# A nanobody against a bacterial PDZ domain-containing protein

The target, a bacterial PDZ domain-containing protein: MAIAVDKLSAKPEFTKIVAQSNEGKSMGSVKVYVGTIPDYSYSGSGMKISGVKEGGPAEKGGLKAEDIIIKFGENEVKDIYGYMYAMSGYKPGDEVVVIVLRNNEEVPLNITLGSR

The starting nanobody: QVQLQESGGGLVQAGGSLRLSCTTSGLTSSLMSLSWFRQAPGEEREFVGAIMMIEDHTDYADSVKGRFTISRDNAKNTFYLQMNSLKTEDTAVYYCAADIRPRNPRTGDADYWGQGTQVTVSS

A model of the two together, with the target as the first chain:
Amino acid sequence: MAIAVDKLSAKPEFTKIVAQSNEGKSMGSVKVYVGTIPDYSYSGSGMKISGVKEGGPAEKGGLKAEDIIIKFGENEVKDIYGYMYAMSGYKPGDEVVVIVLRNNEEVPLNITLGSR
Amino acid sequence: QVQLQESGGGLVQAGGSLRLSCTTSGLTSSLMSLSWFRQAPGEEREFVGAIMMIEDHTDYADSVKGRFTISRDNAKNTFYLQMNSLKTEDTAVYYCAADIRPRNPRTGDADYWGQGTQVTVSS
């Protein structure tokens, strides 16, 4: 089991990768807005939403309560962190295809991103 | 090492305003929510409000809605609780709390807690 211990001691490299991601998302970056309201009680794959902000991009693009976001543009969305990271690859005004599970079917939605 | 440090508490007359600060360190890549709780002597700890890192969505207890506002200054790694129209019932120790996992901040099961700052509202 000494090999497994050595793999665990490599945590600093994982930390550096995470830190680089955060540096690319500094407060100086333009931030996109979708207007989702996450369902924090959901524990499955994807990001389930409990609703959308009135008048926002999500509502205009056809996202609805109980949708489970599973893909944002080219990025799979496995949890709320994946959703946040996927958004960081875009800028306000971009159009993105968001795939949700709705009534157990994949539904593609075209969302025009806002700014926040 | 995660640290939360509240400041800005004190004595204020009813009807007055106070701004609390919560300075964070060691959290930036994992933070999901920053919450405020309060506890008066002999009372259970009570949810005041939270700001979620996803899109800066805020949530407030009914008793403070419209009077209290949570904001953030990412350059300073600091969150604020602006308390307006204070009442004697707002007297309590105020705590900031951080969740690094997606969960309902109202539950009070936060991953990290500050030491608290006293707010006293005199009539």

The site comprised the target's V32 to S41 stretch, M47, a helix bearing I80, Y81, Y83, M84 and M87, and R116. At the start, nanobody I54 lay among P38, M47 and the helix, E55 hydrogen-bonded to the backbone of V34, G35 and T36, and D56 formed a salt bridge with R116.

Residues are numbered sequentially along each chain, without an antibody numbering scheme. All structures and changes in binding were computed, not measured. Each design made replacements in the incumbent, the best nanobody up to that point.

## The aromatic residues Y40 and Y81

The first design made the replacement M52->Y in CDR2, and the predicted change in binding was essentially none. Methionine had rested against target Y40. The tyrosine variant could not be placed reliably, so whether its ring kept that contact was unknown.

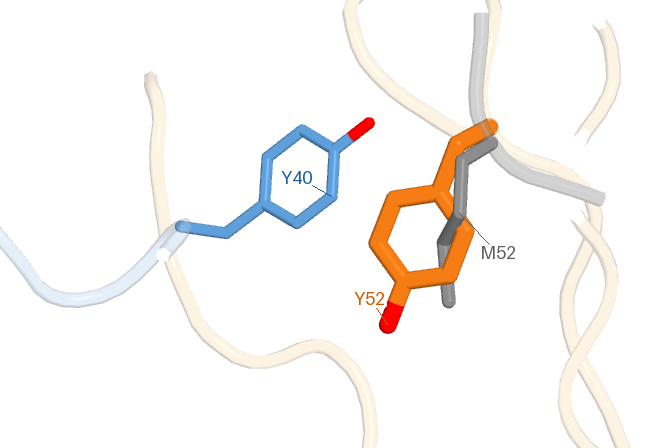
M52->Y beside target Y40, with the old side chain gray, the new one orange and target residues blue. Only one of the repeated predictions is pictured each time, with dashes for its possible hydrogen bonds; some don't hold up in repeat predictions, and the text doesn't count them.

When I100->T was introduced in CDR3, the modelled complex was no different in strength. Both residues hydrogen-bonded to target Y81 through the backbone, which plausibly left the side chain free to vary. The pose shifted and nanobody P102 reached target Y40, but the starting nanobody remained the incumbent.

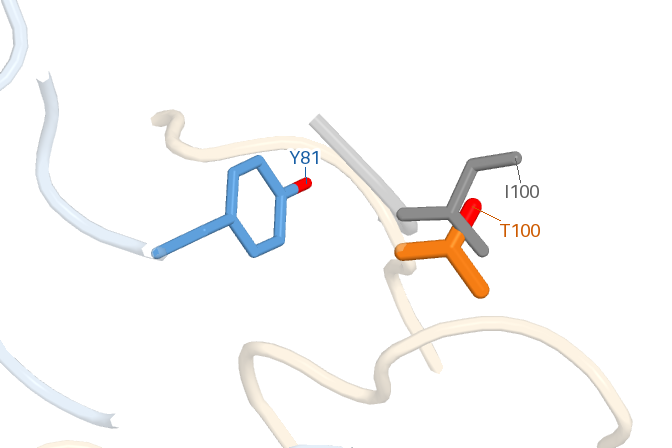
I100->T beside target Y81.

Compared with the incumbent, the design carrying S30->E, I54->L, E55->S and P102->E showed a predicted loss of affinity. No dependable pose emerged. S30 had only grazed the target, but I54 and P102 had packed against its helix, and E55 had bonded to its V34 to T36 stretch. Shortening E55 or putting charge in place of P102 could have been costly, though no replacement could be blamed individually.

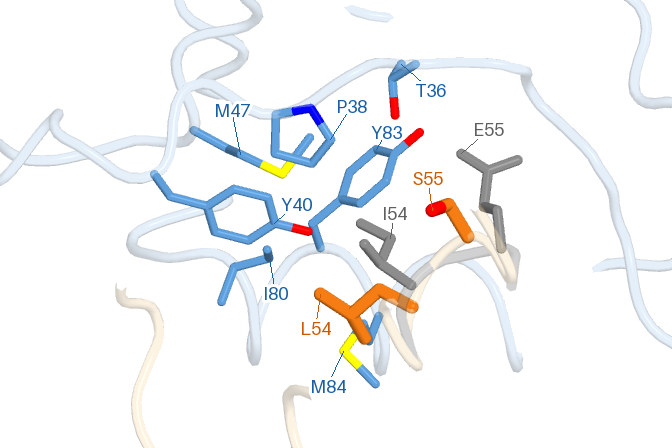
I54->L and E55->S laid onto the earlier pose, with target T36, P38, M47, I80, Y83 and M84.

In the M52->E variant, predicted binding was far stronger than in the incumbent. Glutamate kept the packing against target Y40 and added a hydrogen bond to it, which methionine had not made. The pose shifted, bringing nanobody P102 onto Y40 too. The polar tip probably helped to anchor this tyrosine, and the design became the incumbent.

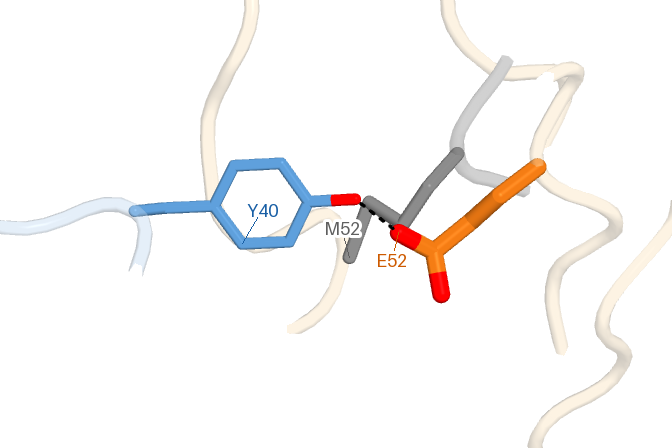
M52->E beside target Y40.

The next design combined S29->R, D56->E, P102->L and N104->M, and predicted binding fell sharply. Nanobody R29 reached target Y81, E56 kept the salt bridge with R116, and M104 settled against Y40. However, L102 lacked proline's contact with Y81, and in the shifted pose E52 lost Y40 altogether while I54 left target M47. These losses may have outweighed the new contacts, and E52 remained the only replacement carried forward.

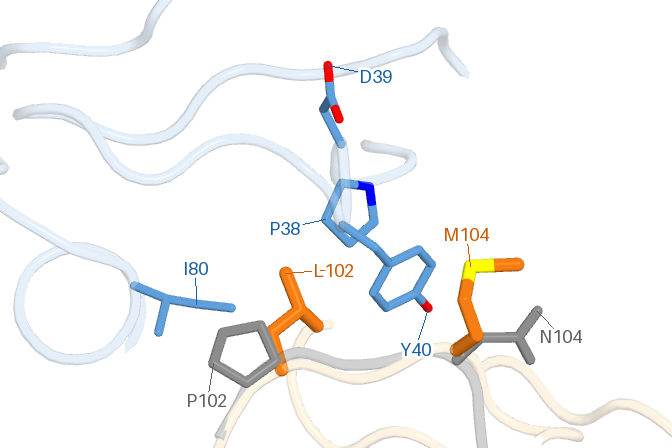
P102->L and N104->M near target P38, D39, Y40 and I80, with the old binder laid onto the new pose.

## The rim and the helix face

When S30->G, H57->Y, D99->N and I100->V were introduced together, the modelled complex was about as tight as before. Nanobody positions 30 and 99 had no lasting target contact either way, and position 100 still only brushed Y81. Y57 kept histidine's contact with target K53 and its hydrogen bond to the T36 backbone, while adding packing on G35 and T36. Nanobody E55 traded target Y33 for R116. With no clear net gain, the incumbent stayed.

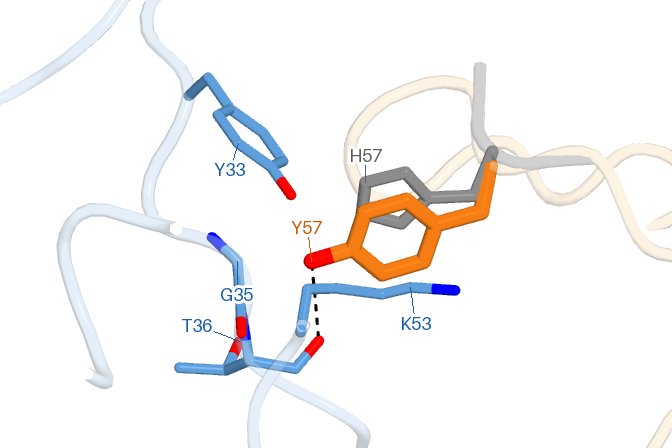
H57->Y near target Y33, G35, T36 and K53, with the old binder laid onto the new pose.

Relative to the incumbent, the nanobody carrying M32->S in CDR1 had lower predicted affinity. Methionine had lain across target I80, Y81 and M84, whereas serine held no persistent contact. A short polar side chain presumably left this hydrophobic face of the helix poorly covered, so M32 was kept.

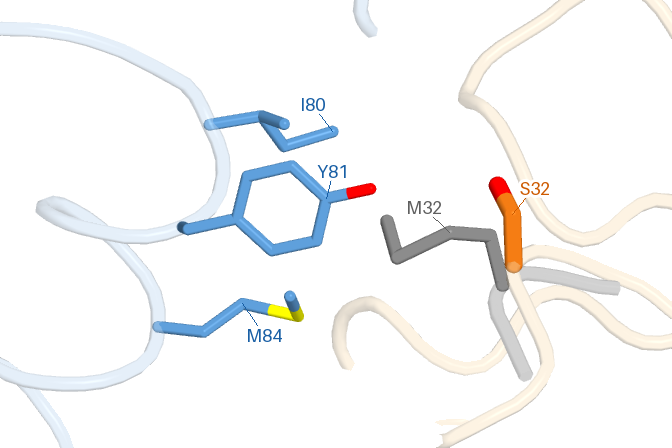
M32->S beside target I80, Y81 and M84.

## CDR2 against the target's loops

In the E52->R variant, binding was predicted to be far weaker than in the incumbent. Glutamate had both packed against target Y40 and hydrogen-bonded to it, while the arginine variant had no trustworthy pose. Arginine is longer, positive and a hydrogen-bond donor, and any of these differences might have spoiled the fit.

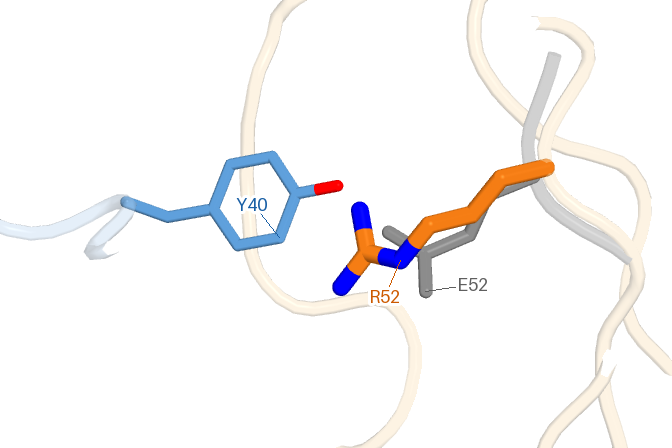
E52->R laid onto the earlier pose, beside target Y40.

The replacements E52->D, E55->Q, D56->L and N104->M together drove predicted binding steeply down. D52 kept the hydrogen bond to target Y40 but not the packing. Q55 still bonded to the V34 and G35 backbone but lost T36 and M87. L56 touched R116 yet could form no salt bridge, and M104 only skimmed Y40 and S41. Removing two negative charges near R116 was a plausible cost, though it was not separated from the other changes.

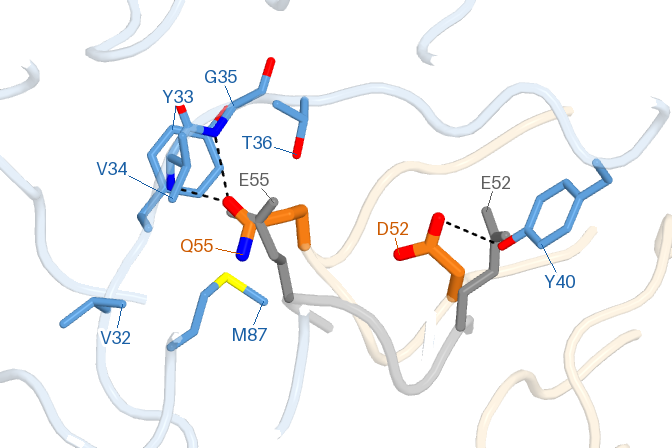
E55->Q and E52->D with target V32, Y33, V34, G35, T36, Y40 and M87.

When E55->K was introduced alone, the modelled complex was far weaker, and its geometry was uncertain. Glutamate had hydrogen-bonded to the backbone of target V34, G35 and T36 and to the T36 side chain. A carboxylate can accept bonds from a run of backbone NH groups. Lysine cannot, and its positive charge would also lie near R116, which probably explained the loss.

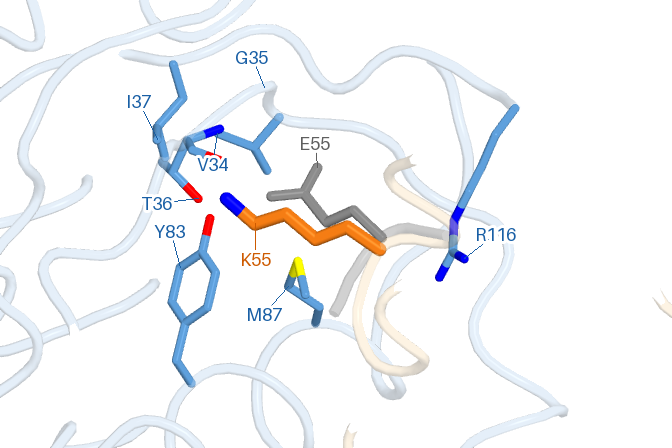
E55->K laid onto the earlier pose, with target V34, G35, T36, I37, Y83, M87 and R116.

Against the incumbent, the design with S29->D, I54->K, T58->I and I100->K showed a large predicted loss of affinity. It yielded no reliable pose. Nanobody S29, T58 and I100 had made little or no contact, whereas I54 had nestled among target P38, M47, I80, Y83 and M84. Placing a charge in that hydrophobic pocket was the likeliest cause, although it was not tested alone.

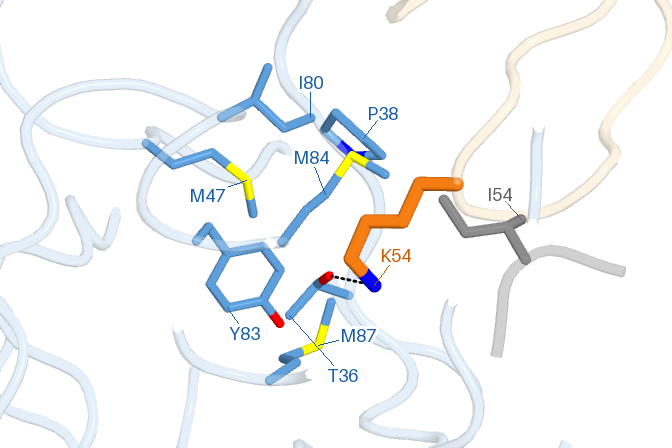
I54->K with target T36, P38, M47, I80, Y83, M84 and M87.

## CDR1 and the neighbourhood of M84

In the S29->I variant, predicted binding was weaker than in the incumbent. Neither residue held a lasting contact with the target, so local contacts did not explain the result. The effect may have been indirect: as the pose shifted, nanobody L31 met target M27 and E55 slipped off M87.

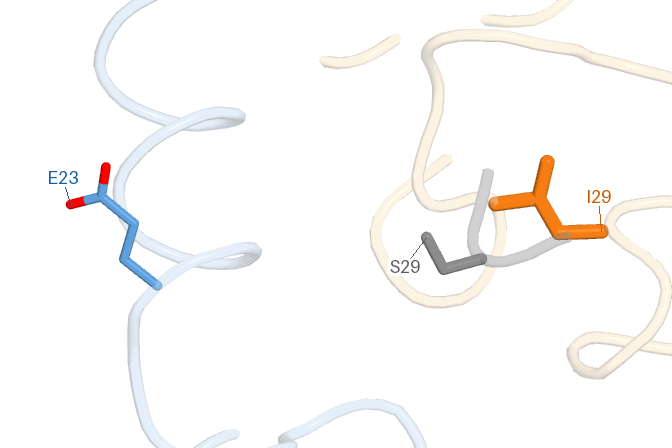
S29->I near target E23.

With M53->Q in CDR2, predicted binding moved upward. Nanobody M53 had only grazed target M84 and R116, whereas glutamine packed against M84, and the altered pose brought E55 against R116. A polar amide may have suited this border between hydrophobic and charged residues. The design, carrying E52 and Q53, became the incumbent.

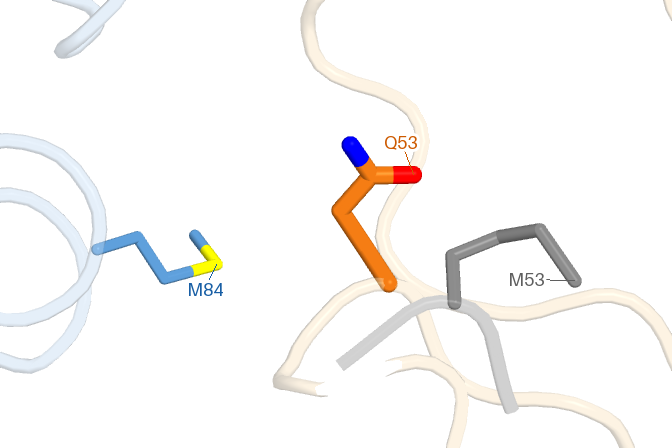
M53->Q beside target M84.

## CDR2 from the pocket to I37 and P38

When I54->S, D56->T, T58->K and R101->F were introduced, the modelled complex was far weaker. No pose could be assigned with confidence. Serine was probably too small and polar to fill the pocket that I54 had occupied, and threonine could not reproduce the salt bridge from D56 to target R116. Nanobody T58 and R101 had been marginal contacts, but the separate effects were unknown.

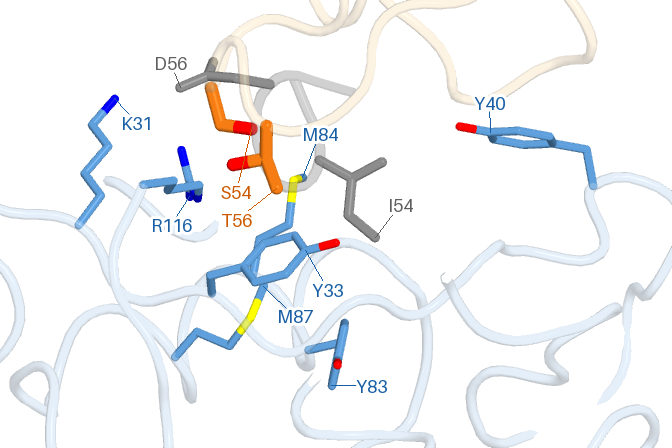
I54->S and D56->T laid onto the earlier pose, with target K31, Y33, Y40, Y83, M84, M87 and R116.

In comparison to the incumbent, the nanobody carrying E52->Y, E55->D, H57->Y and I100->T showed a predicted gain in affinity. Y52 gave up the hydrogen bond to target Y40 but packed on both P38 and Y40. The shorter D55 lost contact with M87 and R116 yet preserved the hydrogen bonds to V34, G35 and T36. Position 57 left target T36 and K53 for I37 and P38, while T100 still only brushed Y81.

The pose shifted so that nanobody M32 and Q53 bonded through their backbones to target Y40, although I54 left M47. Y52, Y57 and T100 had each appeared in designs with no predicted gain, which suggested that their value depended on their neighbours. All four replacements passed into the new incumbent.

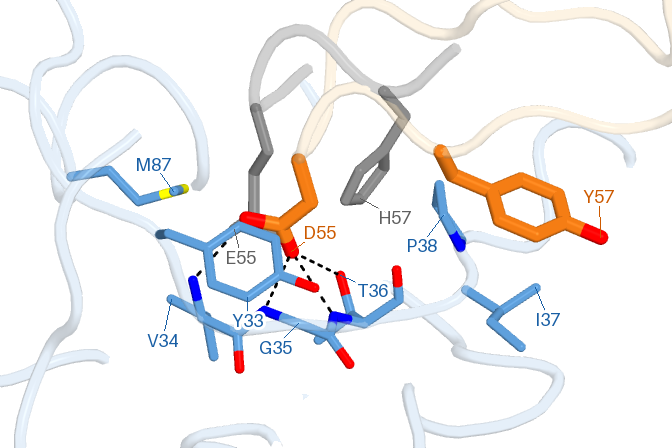
E55->D and H57->Y with target Y33, V34, G35, T36, I37, P38 and M87.

In the Y57->H variant, which restored the original residue, predicted binding was far weaker than in the incumbent. Histidine still touched target I37 but no longer P38. The pose shifted, nanobody Q53 and I54 lost their backbone hydrogen bonds to target Y40, and I54 also stopped packing on it. In this setting, the larger ring appeared to hold CDR2 in position, and Y57 was kept.

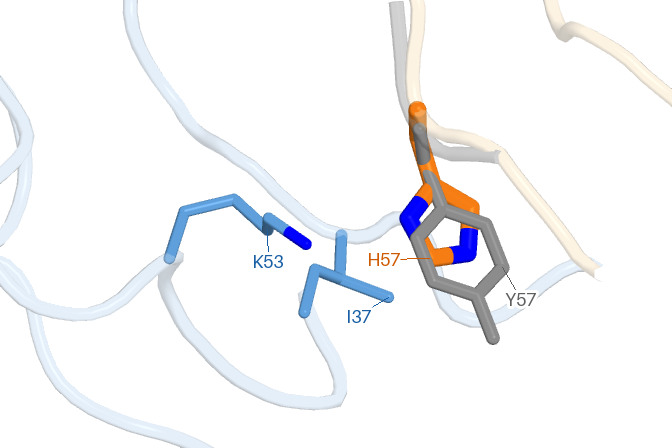
Y57->H beside target I37 and K53, with the old binder laid onto the new pose.

## What the target asks of a binder

The best design overall carried M52->Y, M53->Q, E55->D, H57->Y and I100->T. Its interface was modelled with confidence, and it was predicted to bind far better than the starting nanobody.

Its sequence: QVQLQESGGGLVQAGGSLRLSCTTSGLTSSLMSLSWFRQAPGEEREFVGAIYQIDDYTDYADSVKGRFTISRDNAKNTFYLQMNSLKTEDTAVYYCAADTRPRNPRTGDADYWGQGTQVTVSS

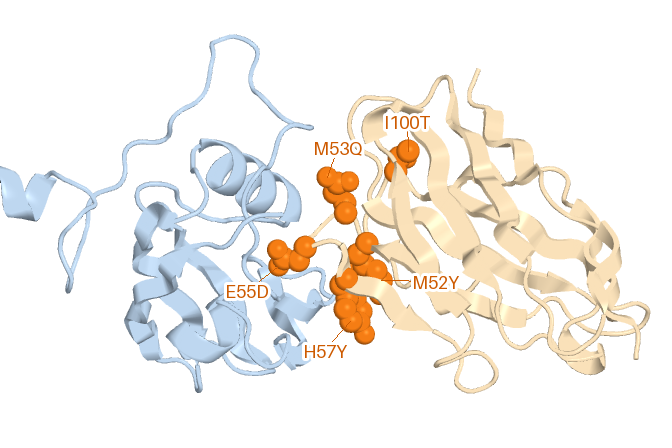
The whole final complex, with the target pale blue, the binder pale orange and side chains that differ from the start as orange spheres.

The predictions favored an interface carried by CDR2. Nanobody position 55 called for a carboxylate, glutamate or aspartate, facing the target's V34 to T36 backbone. The best designs also kept isoleucine at 54 in the hydrophobic pocket and an acid at 56 for target R116, although those positions were varied only in combinations.

Around target P38 and Y40, the models favored glutamate at nanobody position 52, or tyrosine there when accompanied by D55 and Y57. Tyrosine at 57 mattered greatly in that arrangement, and glutamine was preferred to methionine at 53. Nanobody M32 and P102 covered the target helix, while position 100 tolerated threonine.

The predictions argued against arginine at nanobody position 52, lysine at 55, serine at 32 and isoleucine at 29. Less directly, they also argued against a small polar or charged residue at 54 and against removing the negative charge at 56.